# Reading an antibody interface on MtrB

MtrB, also called TRAP, is a bacterial transcription attenuation protein that helps regulate tryptophan synthesis. The site considered here spans several of its strands and the loops beside them.

The target sequence: MYTNSDFVVIKALEDGVNVIGLTRGADTRFHHSEKLDKGEVLIAQFTEHTSAIKVRGKAYIQTRHGVIESEGKK

The starting antibody Fv: VH: EVQLVQSGAEVKKPGESLKISCQAFGYNFLIRIIEWIRQMPGQGLEWIGLIFPGFSITNYNENFKGQATLSADKSSSTAYLQWSSLKASDTAMYFCARLAGRKLNKNYLDYWGQGTMVTVSS VL: DVVMTQTPLSLPVTPGEPASISCTSGQSLVDSNGNTFLHWYLQKPGQSPKLLIYKASNRASGVPDRFSGSGSGTDFTLKISRVEAEDVGVYFCSQSLKLPRTFGQGTKLEIK

The predicted pose of the binder on its target:
Amino acid sequence: MYTNSDFVVIKALEDGVNVIGLTRGADTRFHHSEKLDKGEVLIAQFTEHTSAIKVRGKAYIQTRHGVIESEGKK
Amino acid sequence: EVQLVQSGAEVKKPGESLKISCQAFGYNFLIRIIEWIRQMPGQGLEWIGLIFPGFSITNYNENFKGQATLSADKSSSTAYLQWSSLKASDTAMYFCARLAGRKLNKNYLDYWGQGTMVTVSS
Amino acid sequence: DVVMTQTPLSLPVTPGEPASISCTSGQSLVDSNGNTFLHWYLQKPGQSPKLLIYKASNRASGVPDRFSGSGSGTDFTLKISRVEAEDVGVYFCSQSLKLPRTFGQGTKLEIK
């Protein structure tokens, strides 16, 4: 039914965490963003249109390879 | 065509364990959350917990920690609810439901299974 | 946990008459962006619950316009302008702002 998909799970540790989807490519940048309040959890999928994910704000980011904490504030 | 199909009704005795299934059709099971809710006879709805099958991430209502266990089989697109040491007060209709988005908070439940009636009596 | 309280719990209605169901939350259901995370489900006899209204006032697909939701912060209302026989069932409000997901006790709407 389904093939495996690449994704990360992001839990916001403060209000106003922005999750930004980036399109890789030569000159084209395409931003999709989601704003998370403290405690919210987002499943962010990598797709053909989202090849990288940027997290602004303090969050736990669960990946296939382990958990990463991003920097908070500013 | 999204559909959640649950296993059939069960009659149990106090102290026995329960395992009911919820098979997903028509969407990518690995990237959507399944939530479990129960409804005691003639009463309201109680949230049991949720599972994200992709990483087997679970979150439980504190009232059911130690009793309920959520799991998933990725190859069959099936979520499971296990309940240890049933009591007569666990008699209820058990539902699985899909979260409408990929954000655990701020979303509603868009598709529900048909329910599994579990009767616990001596 | 966010406590959800519904009134009335039993609502007998004459066909063609309006109906109103109240739902109160123990804390504000408005997020930092001003969106409200209160939803209404209808469970018809012998069926699973189905979404009726999302985010306080938005009708789900296929829901007749005789159903409307309103409210702010902690106080919410579901209204049916003219009750029909197919509207019988149990109505639940639910919040989705915080885990655990919580529901009102349900309002059983019956034709009298």

Numbering runs sequentially along each chain, following no antibody scheme. Residues marked heavy or light are the antibody's, and unmarked ones are the target's. Every structure and outcome here comes from computation, and none has been measured.

At the start, heavy Ile31, Ile33, Phe52, Phe55 and Ile57 cover a hydrophobic patch made of Phe7, Val9 and Ile43. The heavy CDR3 loop pairs its backbone with Val41 and Ile43, and its lysines meet Glu34, Asp37 and Glu40. Each round alters the working design, the best so far, and is compared with it.

## The hydrophobic patch and its margins

What happens with aspartate in place of heavy Ile33 and tyrosine in place of heavy Phe55? The pair is less likely to bind, by the model, which cannot place the antibody with confidence. Heavy Ile33 had rested on Ile43, and heavy Phe55 on Phe7, Val9 and the stretch from Gln62 to Arg64. Burying a charge or a hydroxyl there could be costly, though either substitution might be responsible.

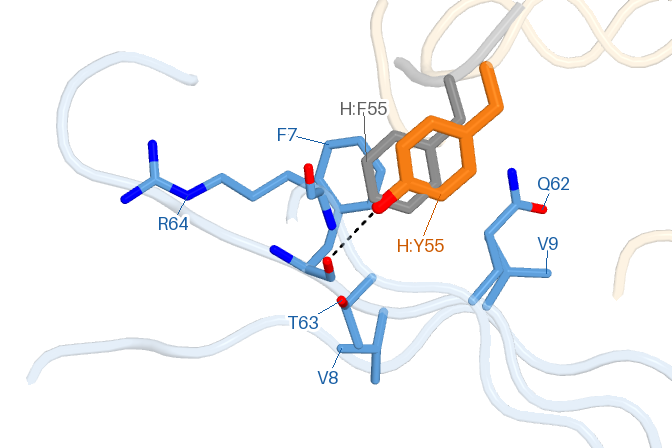
Tyrosine in place of heavy Phe55 near Phe7, Val9 and Gln62 to Arg64, with the old side chain gray, the new one orange and the target's residues blue. Each close-up shows one of several predicted models, with close polar atoms joined by dashes; a bond that most other predictions lack is treated as absent in the text.

How about leucine in place of heavy Gly26, with tryptophan in place of light Ser32? This is a predicted loss, again with an uncertain pose. The glycine had no steady target contact, while the serine hydrogen-bonded to Asp37. A bulky ring may fit that polar spot poorly, or the heavy loop may need glycine's flexibility.

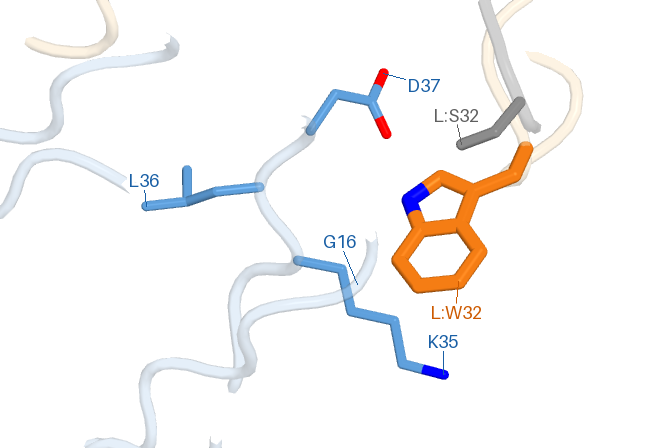
Tryptophan in place of light Ser32, with Lys35, Leu36 and Asp37.

Does valine in place of heavy Ile31 make a difference? Predicted binding is about the same. Valine keeps the contact with Phe7 and also touches Gln45, so either branched side chain seems adequate. The starting antibody remains the working design.

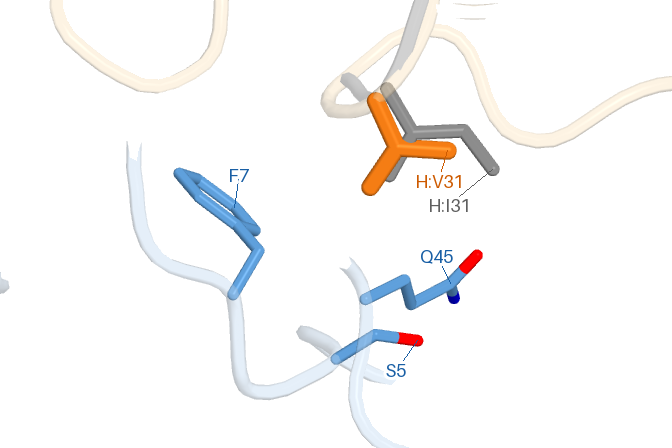
Valine in place of heavy Ile31, with Ser5, Phe7 and Gln45.

## Heavy CDR3 along the target strand

What does isoleucine do in place of heavy Leu104? The prediction hardly moves. Both isomers lie against Val41 and make the same backbone hydrogen bond to it. Leucine stays.

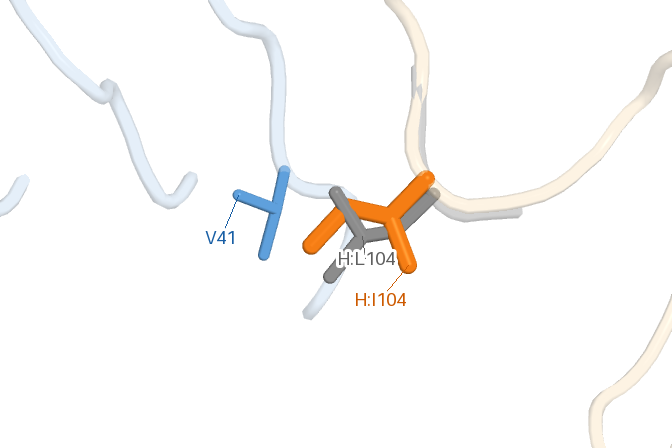
Isoleucine in place of heavy Leu104, beside Val41.

What follows from tyrosine in place of heavy Arg102 and arginine in place of heavy Lys103? Together they bring a predicted gain and enter the working design. Tyrosine keeps the backbone bond and packing with Ile43 but gives up a hydrogen bond to Gln45. Arginine retains lysine's salt bridges to Glu34 and Glu40, trading its packing on Glu34 and Leu36 for a hydrogen bond to the Lys35 backbone. Its broad charged tip plausibly suits this cluster of oxygen atoms, but the credit belongs to the pair.

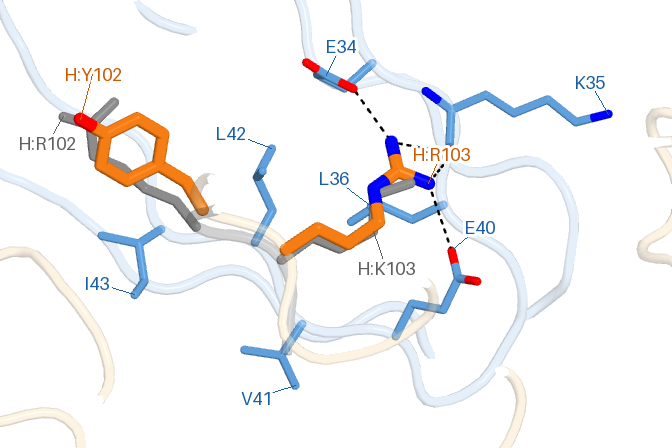
Tyrosine in place of heavy Arg102 and arginine in place of heavy Lys103, with Glu34, Lys35, Glu40 and Ile43.

How does phenylalanine fare in place of heavy Leu104? The antibody is more likely to bind, by the model, and the substitution is kept. Where leucine reached only Val41, the ring also touches Val9 and Ile43, with the backbone bond intact. Fuller coverage of the hydrophobic patch may explain the gain, even though heavy Asn105 slips off Glu40.

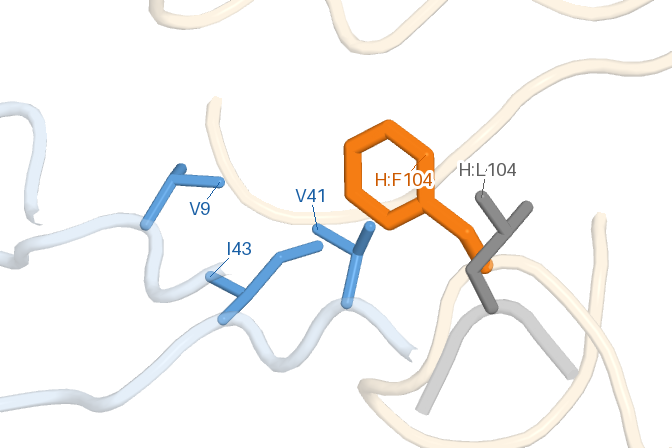
Phenylalanine in place of heavy Leu104, with Val9, Val41 and Ile43.

And tryptophan in place of heavy Phe104? That gives a predicted loss. The packing and backbone bond at Val41 survive, but the contacts with Val9 and Ile43 disappear. The larger ring apparently cannot settle where phenylalanine does, so extra bulk need not mean extra contact.

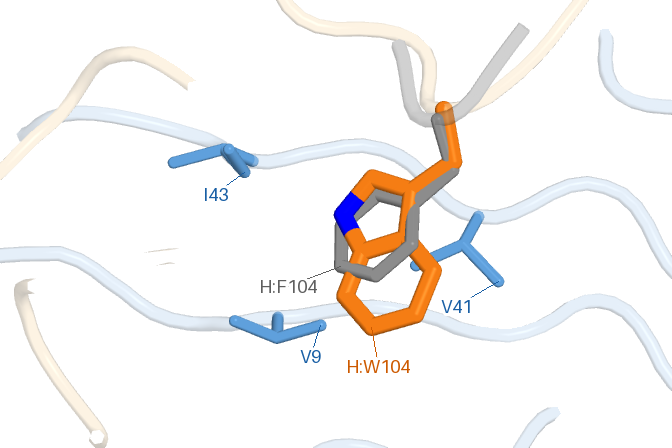
Tryptophan in place of heavy Phe104, with Val9, Val41 and Ile43.

What comes of tryptophan in place of heavy Arg103? The predicted loss is large, and no reliable pose emerges. An uncharged ring cannot reproduce arginine's salt bridges to Glu34 and Glu40, and the bond to the Lys35 backbone is put at risk too. This single substitution suggests that the position needs positive charge, though bulk may also matter.

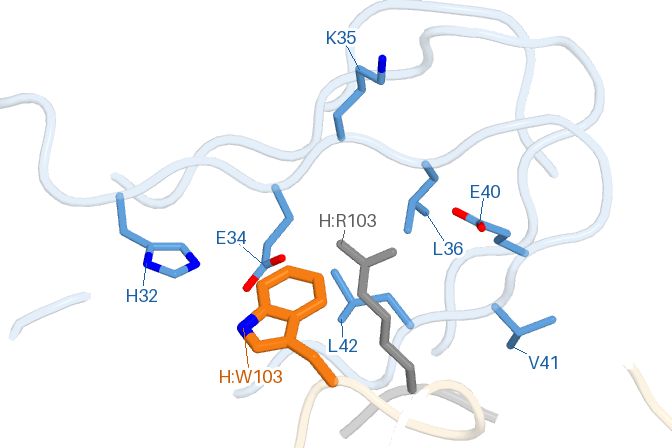
Tryptophan in place of heavy Arg103, laid onto the earlier design's pose, with Glu34, Lys35 and Glu40.

## The Phe7 surface and the acidic edge

What if the heavy chain takes isoleucine in place of Asn28, methionine in place of Ile31 and isoleucine in place of Phe52? It is far less likely to bind, by the model, and its placement becomes uncertain. Heavy Asn28 had only grazed Ser5, heavy Ile31 lay against Phe7 and Gln45, and heavy Phe52 spanned Phe7, Val9 and Ile43. Shortening that central side chain is a plausible cause, but the substitutions cannot be separated.

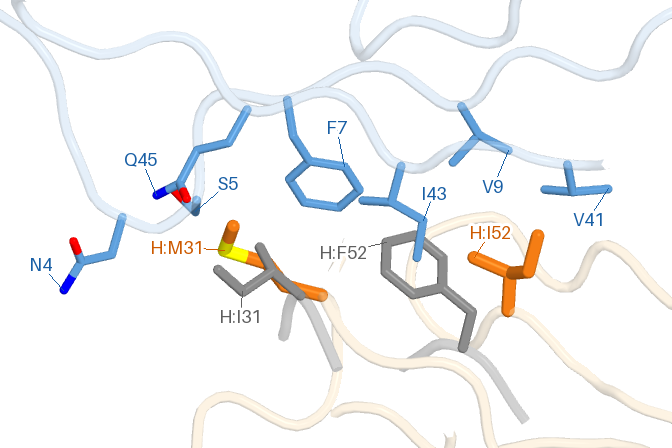
Methionine in place of heavy Ile31 and isoleucine in place of heavy Phe52, with Phe7, Val9, Ile43 and Gln45.

What is the effect of isoleucine in place of heavy Phe55? The result is a predicted loss. Isoleucine still meets Phe7, Val9 and Gln62 but falls short of Thr63 and Arg64. Hydrophobicity alone seems insufficient here, and the ring's reach probably matters.

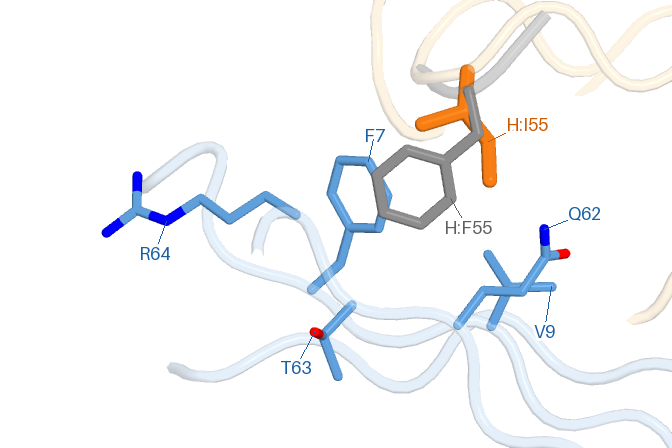
Isoleucine in place of heavy Phe55, with Phe7, Val9 and Gln62 to Arg64.

Where do leucine in place of heavy Asn28, alanine in place of heavy Phe55 and valine in place of heavy Tyr102 lead? They produce a large predicted loss. Leucine finds Asn4, and valine preserves the backbone bond and packing with Ile43. Alanine, however, only brushes Phe7 and Gln62, and heavy Phe104 loses Val9. A stripped hydrophobic patch would fit the previous round, although the other substitutions may contribute.

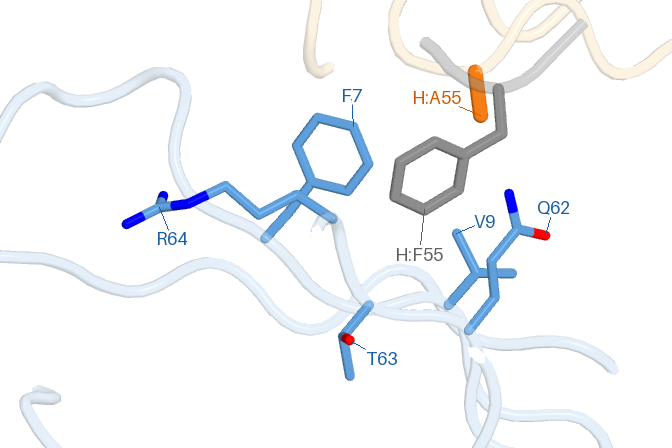
Alanine in place of heavy Phe55, with Phe7, Val9 and Gln62 to Arg64.

How does the design respond to tryptophan in place of light Asn33? It becomes less likely to bind, by the model. Asparagine scarcely reached Lys35, whereas tryptophan lies against Asp37 and hydrogen-bonds to it. These added contacts do not explain the loss, and asparagine stays.

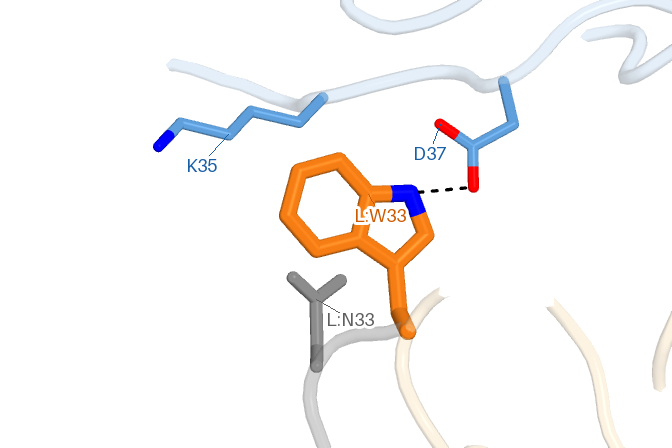
Tryptophan in place of light Asn33, with Lys35 and Asp37.

What about valine in place of heavy Tyr102, with glutamate in place of heavy Arg103? A large predicted loss follows, with no trustworthy pose. Tyrosine had lain along Ile43, and arginine had bridged Glu34 and Glu40. Glutamate would face those acids with a like charge, so repulsion is a reasonable inference, but valine's share is unknown.

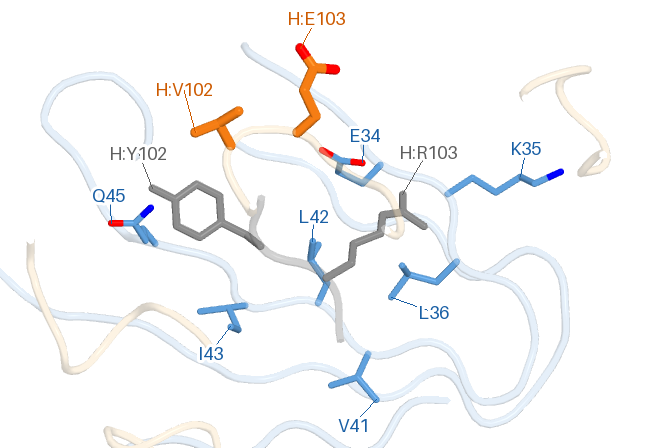
Valine in place of heavy Tyr102 and glutamate in place of heavy Arg103, laid onto the earlier design's pose, with Glu34, Lys35 and Ile43.

## Heavy CDR3 and its neighbors

What results from glutamine in place of heavy Asn105, aspartate in place of heavy Asn107 and isoleucine in place of light Arg101? The combination is more likely to bind, by the model, and becomes the working design. None of the old residues held a steady target contact, and of the new ones only glutamine does, resting on Glu40 and hydrogen-bonding to the backbone of Gly39 and Val41. Heavy Lys106 regains a salt bridge to Asp37, while heavy Phe104 leaves Val9 and Ile43. Glutamine's longer reach is an appealing explanation, but the other substitutions could act through loop shape.

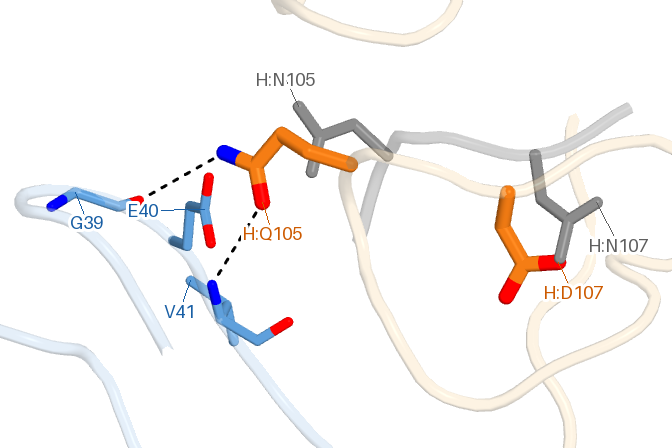
Glutamine in place of heavy Asn105 and aspartate in place of heavy Asn107, with Gly39, Glu40 and Val41.

What changes with methionine in place of heavy Phe52? Predicted binding stays about level. Methionine covers Phe7, Val9 and Ile43 as the ring did, and heavy Phe104 touches Ile43 again. A long, flexible hydrophobic side chain can apparently do this job, but the working design keeps phenylalanine.

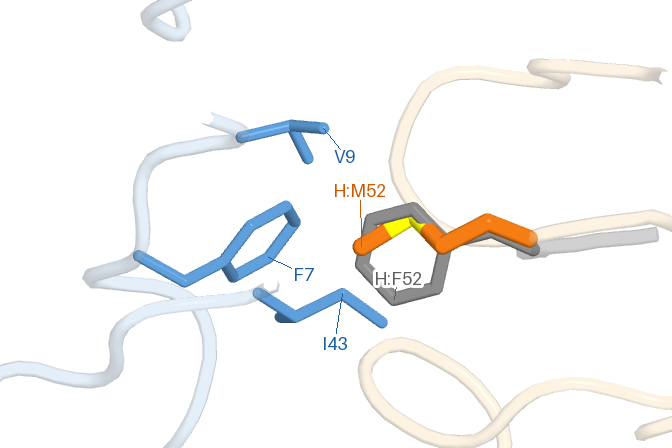
Methionine in place of heavy Phe52, with Phe7, Val9 and Ile43.

What does alanine do in place of heavy Leu99? It yields a predicted gain and is kept. Neither residue touches the target steadily, so contacts offer no explanation. A smaller side chain at the base of CDR3 might let the loop settle differently.

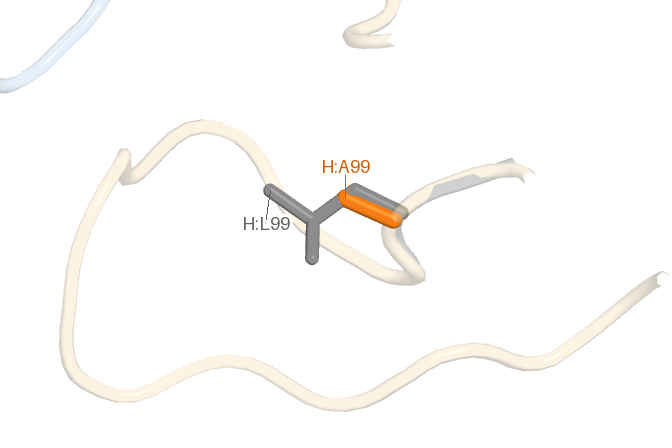
Alanine in place of heavy Leu99, with no target residue close enough to be drawn.

## The interface as a whole

The best design carries heavy Ala99, Tyr102, Arg103, Phe104, Gln105 and Asp107, along with light Ile101. By the model, it is far more likely to bind than the starting antibody, and its interface is predicted with confidence.

Its sequence: VH: EVQLVQSGAEVKKPGESLKISCQAFGYNFLIRIIEWIRQMPGQGLEWIGLIFPGFSITNYNENFKGQATLSADKSSSTAYLQWSSLKASDTAMYFCARAAGYRFQKDYLDYWGQGTMVTVSS VL: DVVMTQTPLSLPVTPGEPASISCTSGQSLVDSNGNTFLHWYLQKPGQSPKLLIYKASNRASGVPDRFSGSGSGTDFTLKISRVEAEDVGVYFCSQSLKLPITFGQGTKLEIK

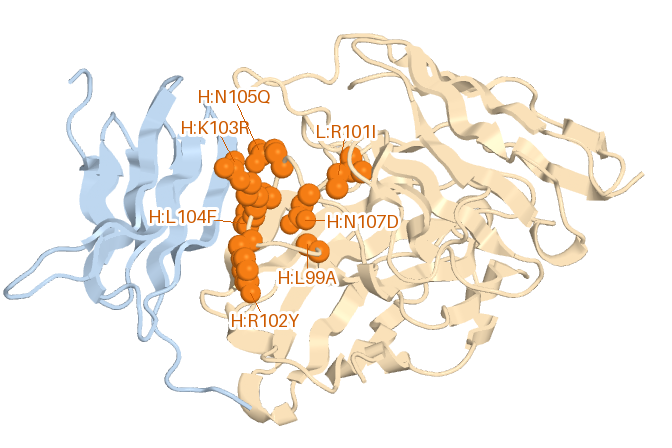
The whole final complex, with the target pale blue, the antibody pale orange and the side chains that differ from the start as orange spheres.

What does MtrB want from a binder? The predictions favor broad hydrophobic cover over Phe7, Val9 and Ile43: phenylalanine at heavy 55, phenylalanine or methionine at heavy 52, and isoleucine or valine at heavy 31. Along the strand, they favor backbone pairing from heavy 102 and 104 to Ile43 and Val41. Phenylalanine is the preferred side chain at heavy 104, though it ends up touching only Val41.

At the acidic edge, the favored design sets heavy Arg103 and Lys106 against Glu34, Asp37 and Glu40, with light Ser32 bonding to Lys35 and Asp37. Heavy Tyr102 and Gln105 suit their surroundings, but each arrived in company, and heavy Ala99 helps the prediction without direct contact.

The predictions argue against shrinking heavy Phe55, removing the positive charge at heavy 103, and placing tryptophan at heavy 104 or light 33. Less certainly, they also discourage putting charged or polar groups against the hydrophobic patch.